Substitutions in a minibinder against a DUF6924 domain-containing protein

The target is a DUF6924 domain-containing protein from Streptomycetaceae.

Target sequence, possibly one domain of the protein: MMVALSGLSERNAFSALIIRTDFTDEAAWREMTAELERSSHYDGDPAESYDVVDAPELDGADTDAILAAISAHEELWDQLPVVFVADSTTMRADHHALLAVTTMTREDFDDDEEDDEYEAMVEFGREFRTLPREVHSIHANLELANMDFQDFSSRAHEDSDGVFRSFSSTAG

Starting 79-residue minibinder: GAAEVMARFRERAEKFLGRPPTPEQEQILSRLAGKVLRLKKRNPELTEEDIDALIDRKFEQIDKNPELVELFRRALRAR

Structure prediction before any mutation:
Amino acid sequence: MMVALSGLSERNAFSALIIRTDFTDEAAWREMTAELERSSHYDGDPAESYDVVDAPELDGADTDAILAAISAHEELWDQLPVVFVADSTTMRADHHALLAVTTMTREDFDDDEEDDEYEAMVEFGREFRTLPREVHSIHANLELANMDFQDFSSRAHEDSDGVFRSFSSTAG
Amino acid sequence: GAAEVMARFRERAEKFLGRPPTPEQEQILSRLAGKVLRLKKRNPELTEEDIDALIDRKFEQIDKNPELVELFRRALRAR
């Protein structure tokens, strides 16, 4: 079934997008969003660190359906390097880690074939789990192109639970 | 082409920074230029004016947020 994302007009490109796909545990959802809200401060700029799609018709939507909806959306096409999915794993896990999914495809990189950028980006997969408190930083760094998707996914790959928590060297 | 988009990013970045970009910042600008070129590929109707507006908007959004300003000025890549 094809899903569509309505609304989301006039977004700040540096606001993360979070899509809920599990509606079976409202308490877990509130715990995750509370953690997200505690971490979403920007000095001098109130509030718009993220947008949430909390639409029950998305219950059980898989990653491919979400990516297709984003690709078809008239106003998201230029604003998302990544999307964050709050799925059943997010609700059930104590850490409430969201699934971060790159929105970029191989077709987006055909003009740069000598650099092999796409292959590098997906070296550790097209998705990784991340703590809610890291969502804003991941989105901002990817949107600014300060960091690449594989900087985060490789770190998550090293974690025993497969979750991005921070760069392991707190000194560096 | 790519050189022209990069020149526009470099011009805005230099104005934003008050100095020429560092090599690390040049890499960021190159990646941002690449994003714009991929966007044009998906949306061939975008004009040069549209592209200028997109670049300007990005720097305006960075300037509004001190944490983003710091990220751009530091231009550090995790290794």

All structures and changes in binding described here are predictions, not measurements.

Round 1 applies Arg42Lys + Leu71Pro to the starting design, the initial baseline, and predicted binding is much weaker. In the baseline, binder Arg42 on helix 2 forms a salt bridge with target Asp108, and Leu71 on helix 4 rests against target Asn141 and Leu144. The variant cannot be placed reliably on the target. Proline may disrupt helix 4, and lysine may reach the aspartate less well, but their effects are not separated.

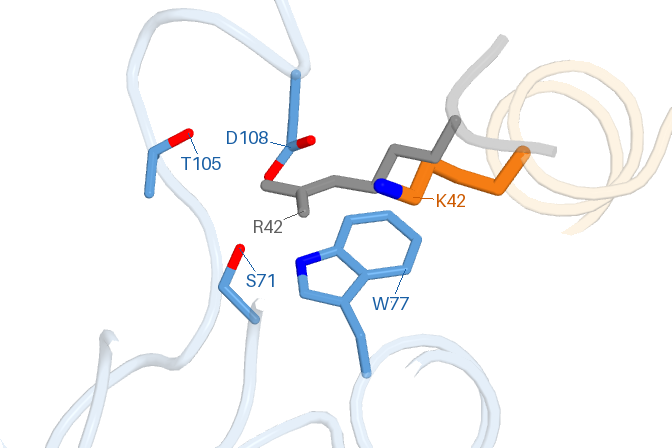
Binder Arg42Lys near target Trp77 and Asp108, with the old side chain in gray, the new one in orange and target residues in blue. Throughout, dashed lines are the polar contacts of just the one model drawn; the text counts only contacts that most of the models share.

In round 2, Ile28Tyr + Arg38Gln has a strongly negative predicted effect. Both sit on helix 2, where Ile28 lies against target Ala145 and Asn146. Binder Arg38 contacts target Met104 and Phe109, hydrogen-bonds to the Asp108 backbone, and pairs with Asp112 and Glu117. No dependable complex emerges. Neutral glutamine cannot form those salt bridges, a plausible cause, although the bulkier tyrosine could also contribute.

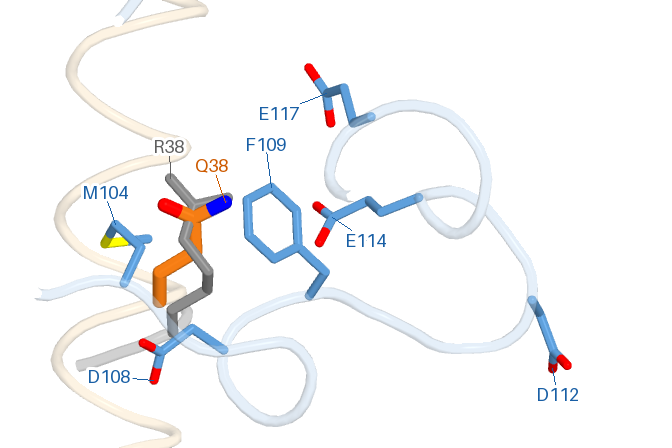
Binder Arg38Gln with target Met104, Asp108, Phe109, Asp112 and Glu117.

Round 3 combines Arg38Ala + Leu54Ala + Leu71Tyr + Arg77Leu, and predicted affinity is far lower. The set removes the salt bridges from binder Arg38 to target Asp112 and Glu117, and from binder Arg77 to target Asp148. It also shortens Leu54, which only grazes target Asp78, and enlarges the residue facing target Leu144. Lost charge pairing may matter, but the new arrangement is too uncertain to interpret.

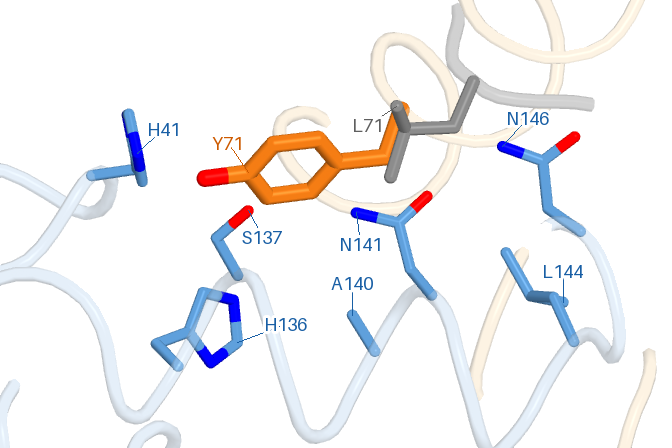
Binder Leu71Tyr with target Ala140, Asn141, Leu144 and their neighbors.

With Gln61Arg + Leu68Tyr, round 4 gives weaker predicted binding. Both original residues touch target Phe14. Arg61, on helix 3, keeps that contact, reaches target Gln79 and forms a salt bridge with Glu143. Tyr68, on helix 4, instead hydrogen-bonds to target His139 and lies against Ala140, Glu143 and Leu144. Meanwhile, binder Lys58 and Ile62 lose target Phe14, and binder Phe72 loses target Leu144. The larger side chains seem to gain their contacts at the expense of neighboring packing.

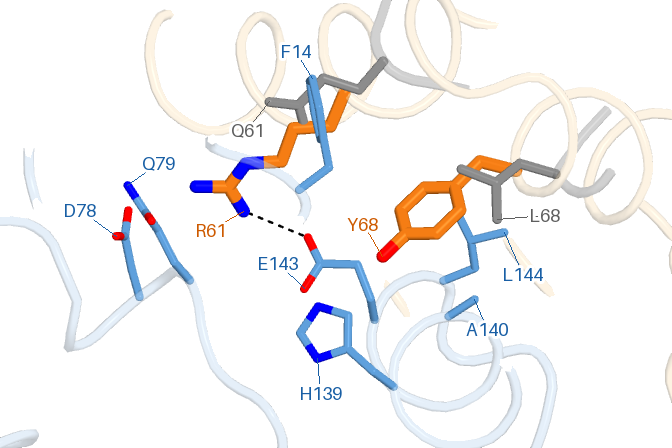
Binder Gln61Arg + Leu68Tyr with target Phe14, Gln79, His139, Glu143 and Leu144.

Round 5 introduces Leu68Met, and predicted binding is much stronger. Methionine keeps the leucine's contact with target Phe14 and extends to Ala140. Binder Asn65 gains a hydrogen bond to target Asn12 and contact with Phe14, and binder Arg31 settles against target Asp148, while binder Lys58 and Gln61 leave target Phe14. A flexible, unbranched hydrophobic chain probably fits this nonpolar patch better than branched leucine or a rigid ring. This design becomes the baseline.

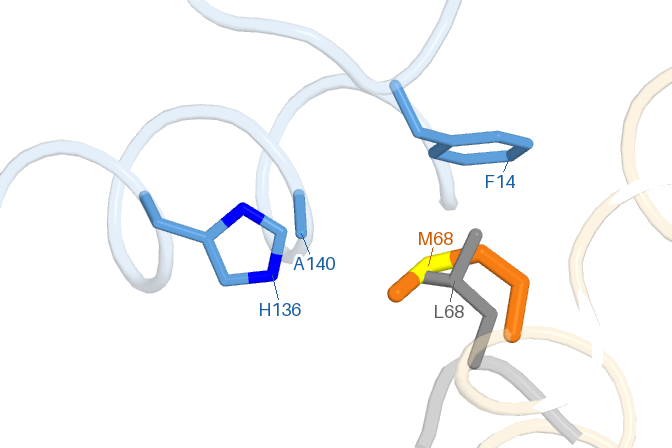
Binder Leu68Met with target Phe14, His136 and Ala140.

Lys58Arg, in round 6, lowers predicted affinity. The helix 3 lysine forms a salt bridge with target Glu143 and hydrogen-bonds to its backbone. Arginine does the same and adds packing there, while binder Gln61 loses contact with target Ala13. These small differences do not clearly explain the result.

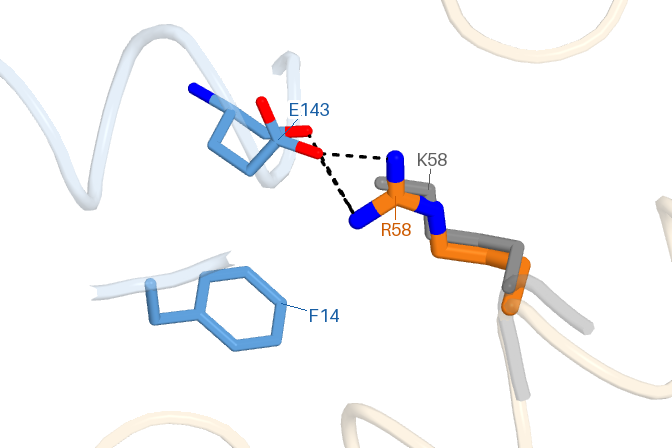
Binder Lys58Arg with target Phe14 and Glu143.

Round 7 tests Lys35Arg + Arg74Asn, with a positive predicted effect. On helix 2, Lys35 hydrogen-bonds to the backbone of target Leu142, whereas the broader arginine also bonds to the backbone of target Glu143 and leans on that residue. Position 74 makes no lasting target contact in either form. Binder Arg38 loses its salt bridge to target Glu117, and binder Asn65 its hydrogen bond to target Asn12. The added backbone bonding may help, but neither substitution is isolated. Both enter the baseline.

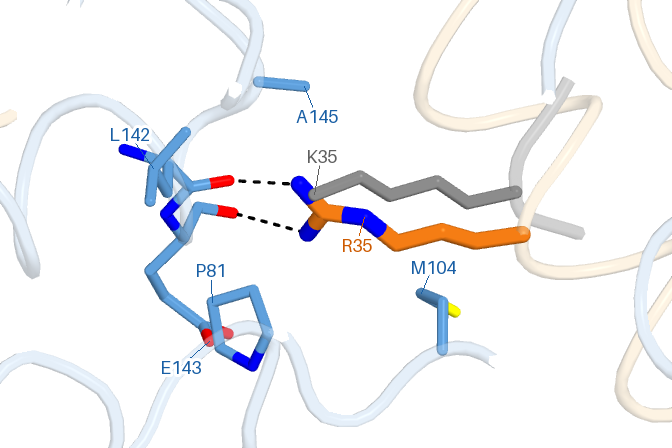
Binder Lys35Arg with target Leu142, Glu143 and Ala145.

Round 8 makes Arg35Lys + Leu39Ile + Met68Leu + Leu71His, and by the model the design is far less likely to bind. It reverses the earlier substitutions that reached target Glu143 and Ala140. It also changes the branching of Leu39, which meets target Trp77 and Asp78, and puts a polar ring where Leu71 meets target Leu144. Without a reliable structure of the complex, any of these could be responsible.

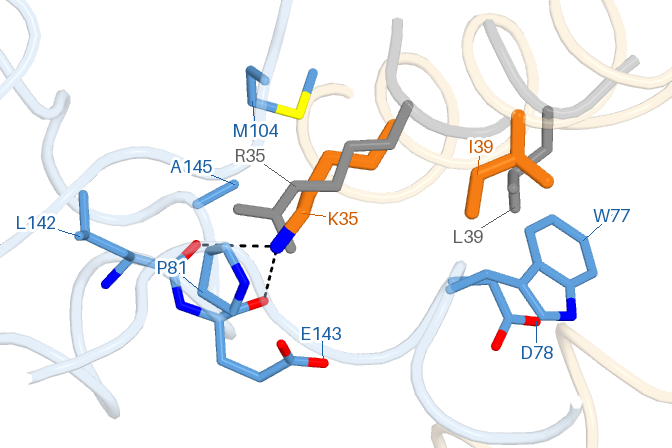
Binder Arg35Lys + Leu39Ile with target Trp77, Asp78, Leu142 and Glu143.

In round 9, Lys58Val + Leu71Tyr sharply weakens predicted binding. Valine cannot replace the salt bridge from Lys58 to target Glu143, and tyrosine may be too large for the place Leu71 occupies against target Leu144. As in round 3, a design bearing Tyr71 finds no convincing position on the target, but again the tyrosine is not tested alone.

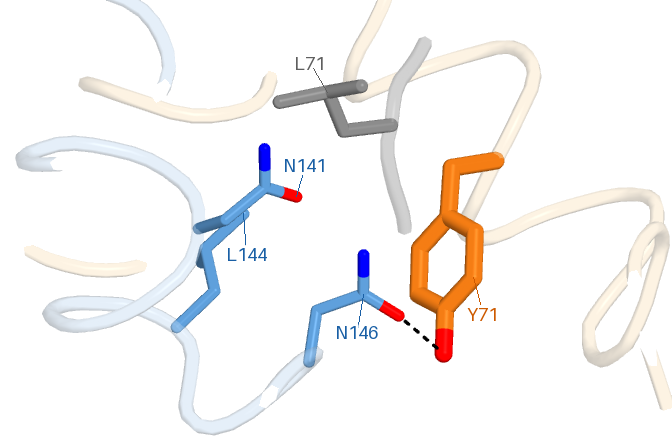
Binder Leu71Tyr with target Asn141, Leu144 and Asn146.

Round 10 pairs Arg31Leu + Phe72Leu, and predicted affinity is much lower. Arg31, on helix 2, hydrogen-bonds to the backbone of target Ala145 and Asn146 and pairs with Asp148, none of which a leucine side chain can do. Binder Phe72 only brushes target Leu144. The variant's binding mode is unresolved, and although the arginine has more contacts to lose, either substitution could account for the drop.

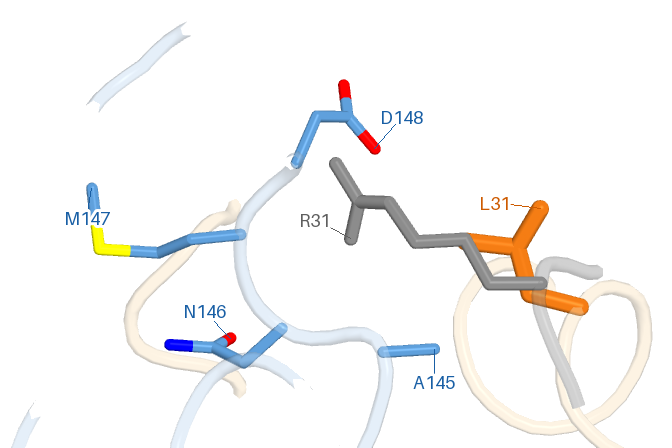
Binder Arg31Leu with target Ala145, Asn146, Met147 and Asp148.

For Leu32Trp + Lys41Phe + Arg42Tyr + Lys58Arg in round 11, the predicted effect is large and negative. In the baseline, Leu32 sits against target Ala145, Lys41 bonds to the backbone of target Glu107, and Arg42 bonds to the backbone of target Trp77 and pairs with Asp108. No trustworthy complex is obtained. Aromatic rings along helix 2 may crowd the interface while removing positive charge that suits this acidic surface, and Lys58Arg is already unfavorable alone.

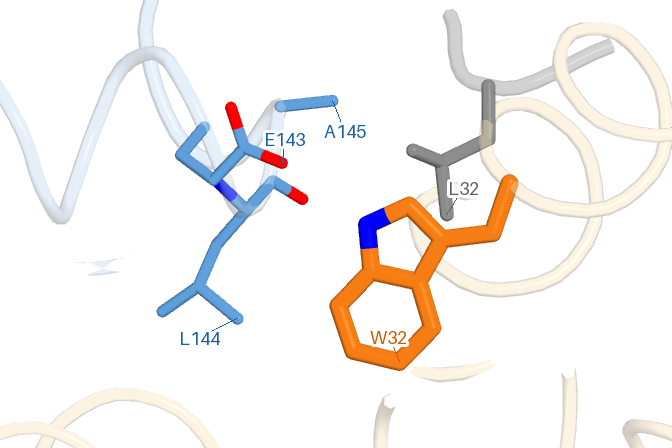
Binder Leu32Trp with target Glu143, Leu144 and Ala145.

Round 12 examines Phe72Ile, for which predicted binding is far weaker. The helix 4 phenylalanine makes only marginal contact with target Leu144, and isoleucine makes none that persists. Binder Lys58 gains a hydrogen bond to the backbone of target Glu143. The contacts do not explain so large a loss. The ring may support the binder's own fold, or the β-branched isoleucine may sit poorly in the helix.

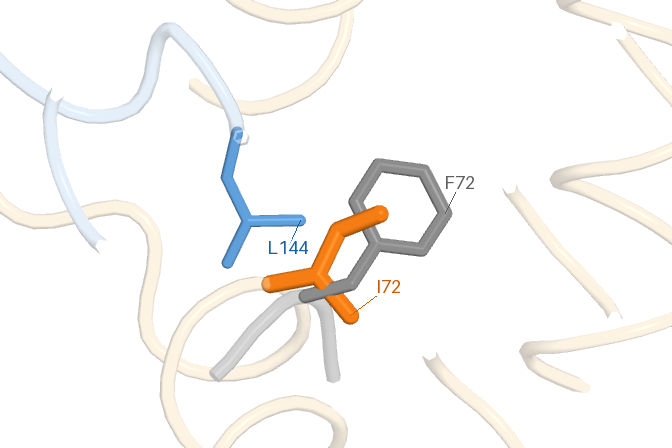
Binder Phe72Ile with target Leu144.

Arg77Leu, in round 13, leaves predicted affinity essentially unchanged. This position in the binder's terminal loop has no stable target contact in the current baseline or in the variant, which may explain its tolerance. Binder Arg38 regains its salt bridge to target Glu117, and binder Asn65 its hydrogen bond to target Asn12, without evident benefit. The substitution is not retained.

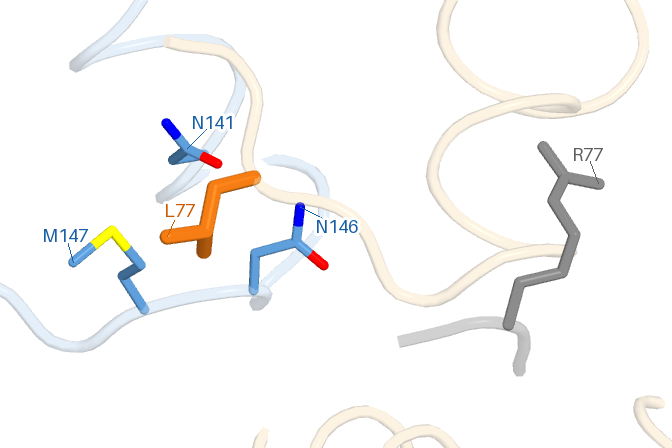
Binder Arg77Leu near target Asn141, Asn146 and Met147, with the old binder superimposed on the new pose.

Round 14 brings Arg8Leu + Ser30Arg + Arg35Asn + Asp52Arg, and predicted affinity is higher. Positions 8, 30 and 52, on helices 1, 2 and 3, have no persistent target contact before or after. Asn35 gives up the arginine's bonds to the backbone of target Leu142 and Glu143 and only skims Met104 and Ala145, so those bonds appear dispensable. Further along helix 2, binder Arg38 recovers its salt bridge with target Glu117, and binder Lys41 gains packing and a backbone hydrogen bond with target Phe109. A shorter residue at 35 may let the helix settle differently, or the higher net positive charge may suit the acidic target. No single substitution can be credited, and all four join the baseline.

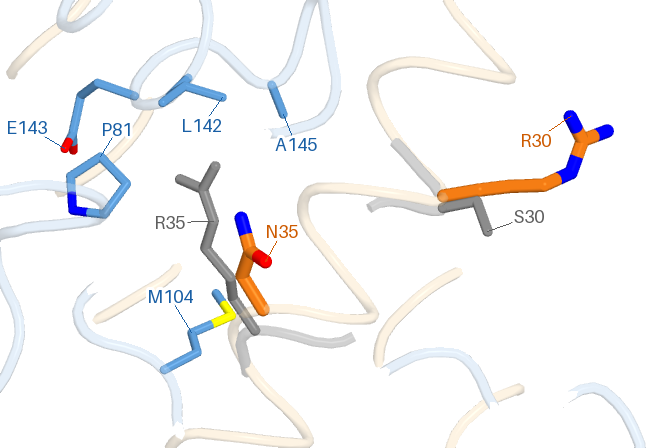
Binder Ser30Arg + Arg35Asn with target Met104, Leu142, Glu143 and Ala145.

In round 15, Leu32Phe + Arg42Lys + Ile62Val + Glu67Ala makes binding much less likely, by the model. Each original residue is at the interface: Leu32 meets target Ala145, Arg42 pairs with target Asp108, Ile62 spans target Phe14 and Leu144, and Glu67 hydrogen-bonds to target His136. The variant has no well-defined placement. Altered hydrophobic fit and lost polar contacts may add up, even though some of the exchanges look conservative.

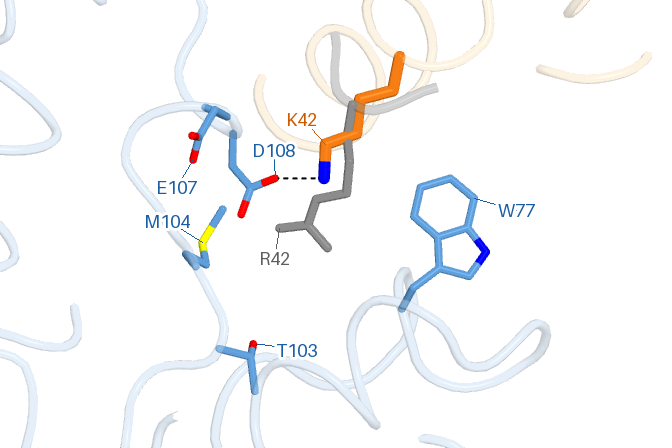
Binder Arg42Lys with target Trp77, Glu107 and Asp108.

Round 16 applies Arg57Ser + Asn65Ile, and predicted binding is greatly weakened. Arg57, on helix 3, forms a salt bridge with target Asp78, whereas serine makes no sustained contact. In the following loop, Ile65 keeps the asparagine's contact with target Phe14 and adds Pro46, but cannot keep its hydrogen bond to target Asn12. Binder Arg42 gains contact with target Trp77, while binder Lys41, Gln61 and Ile62 lose packing against target Phe109, Ala13 and Phe14, respectively. The lost polar links may have helped hold the binder in register.

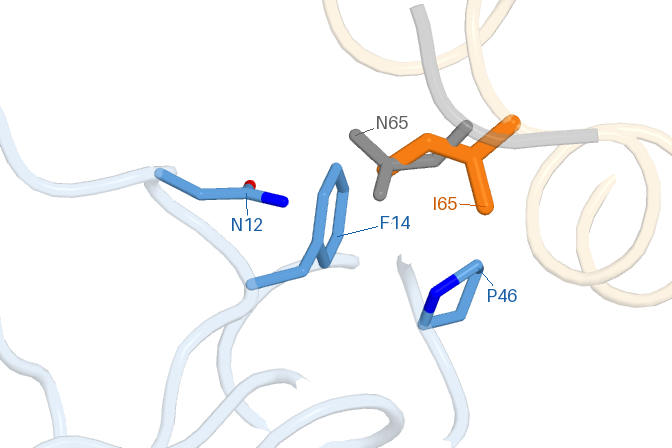
Binder Asn65Ile with target Asn12, Phe14 and Pro46.

With Arg77Leu + Ala78Pro in round 17, the predicted effect is negative. Position 77 still has no regular partner. Binder Ala78 lightly touches target Asn141 and Asn146, while proline rests on target Met147. Binder Lys41 exchanges its contacts with target Phe109 for packing and a salt bridge with target Asp111. Because Arg77Leu is neutral on an earlier baseline, proline is the likelier cause, perhaps by stiffening the terminal loop.

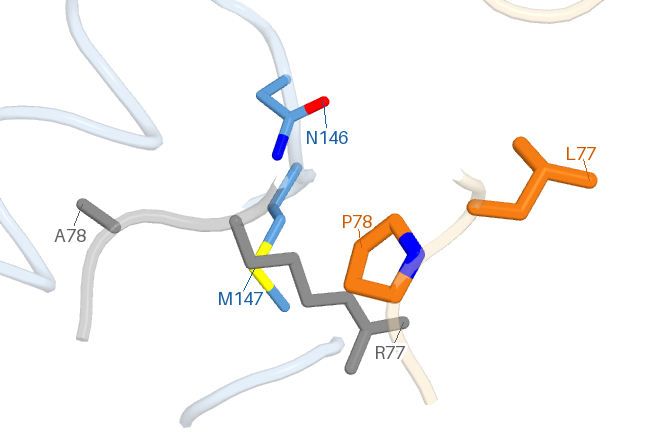
Binder Arg77Leu + Ala78Pro near target Asn146 and Met147, with the old binder superimposed on the new pose.

The best design overall is that of round 14, which differs from the start by Arg8Leu + Ser30Arg + Lys35Asn + Asp52Arg + Leu68Met + Arg74Asn. Its predicted binding is much stronger than that of the starting design, and its interface is modelled with confidence.

Final sequence: GAAEVMALFRERAEKFLGRPPTPEQEQILRRLAGNVLRLKKRNPELTEEDIRALIDRKFEQIDKNPEMVELFRNALRAR

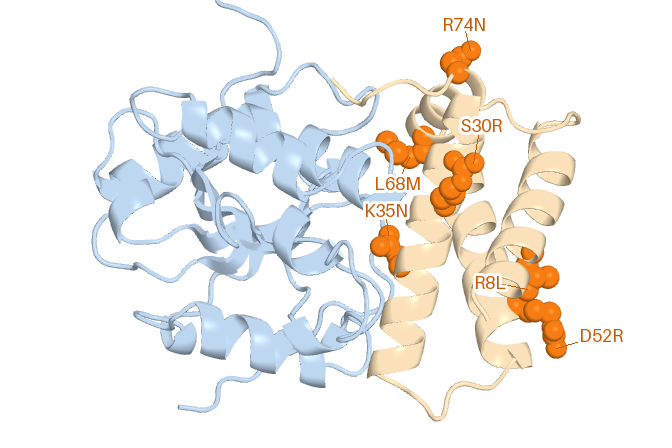
The final complex, with the target in pale blue, the binder in pale orange and side chains that differ from the start as orange spheres.

The predictions favor a binder that meets this target's acidic residues with long, positively charged side chains. Binder Arg31, Arg38, Arg42, Arg57 and Lys58 pair with target Asp148, Glu117, Asp108, Asp78 and Glu143, respectively, while binder Lys41 bonds to the target backbone. Of these positions only 58 is tested alone, and there lysine is preferred to arginine.

They also favor medium-sized hydrophobic residues over target Phe14, Ala140, Leu144 and Ala145. The binder supplies Ile28, Leu32, Ile62, Leu71 and the flexible Met68, the clearest individual gain, while its Leu39 covers target Trp77. Nearby, binder Asn65 and Glu67 provide hydrogen bonds to target Asn12 and His136. Binder position 35 need not be basic, and position 77 tolerates leucine.

The predictions disfavor replacing binder Phe72 with isoleucine, despite its slight contact. On the less direct evidence of combined substitutions, they also argue against removing the interface arginines, putting aromatic rings in place of the aliphatic contacts, and introducing proline at binder position 71 or 78.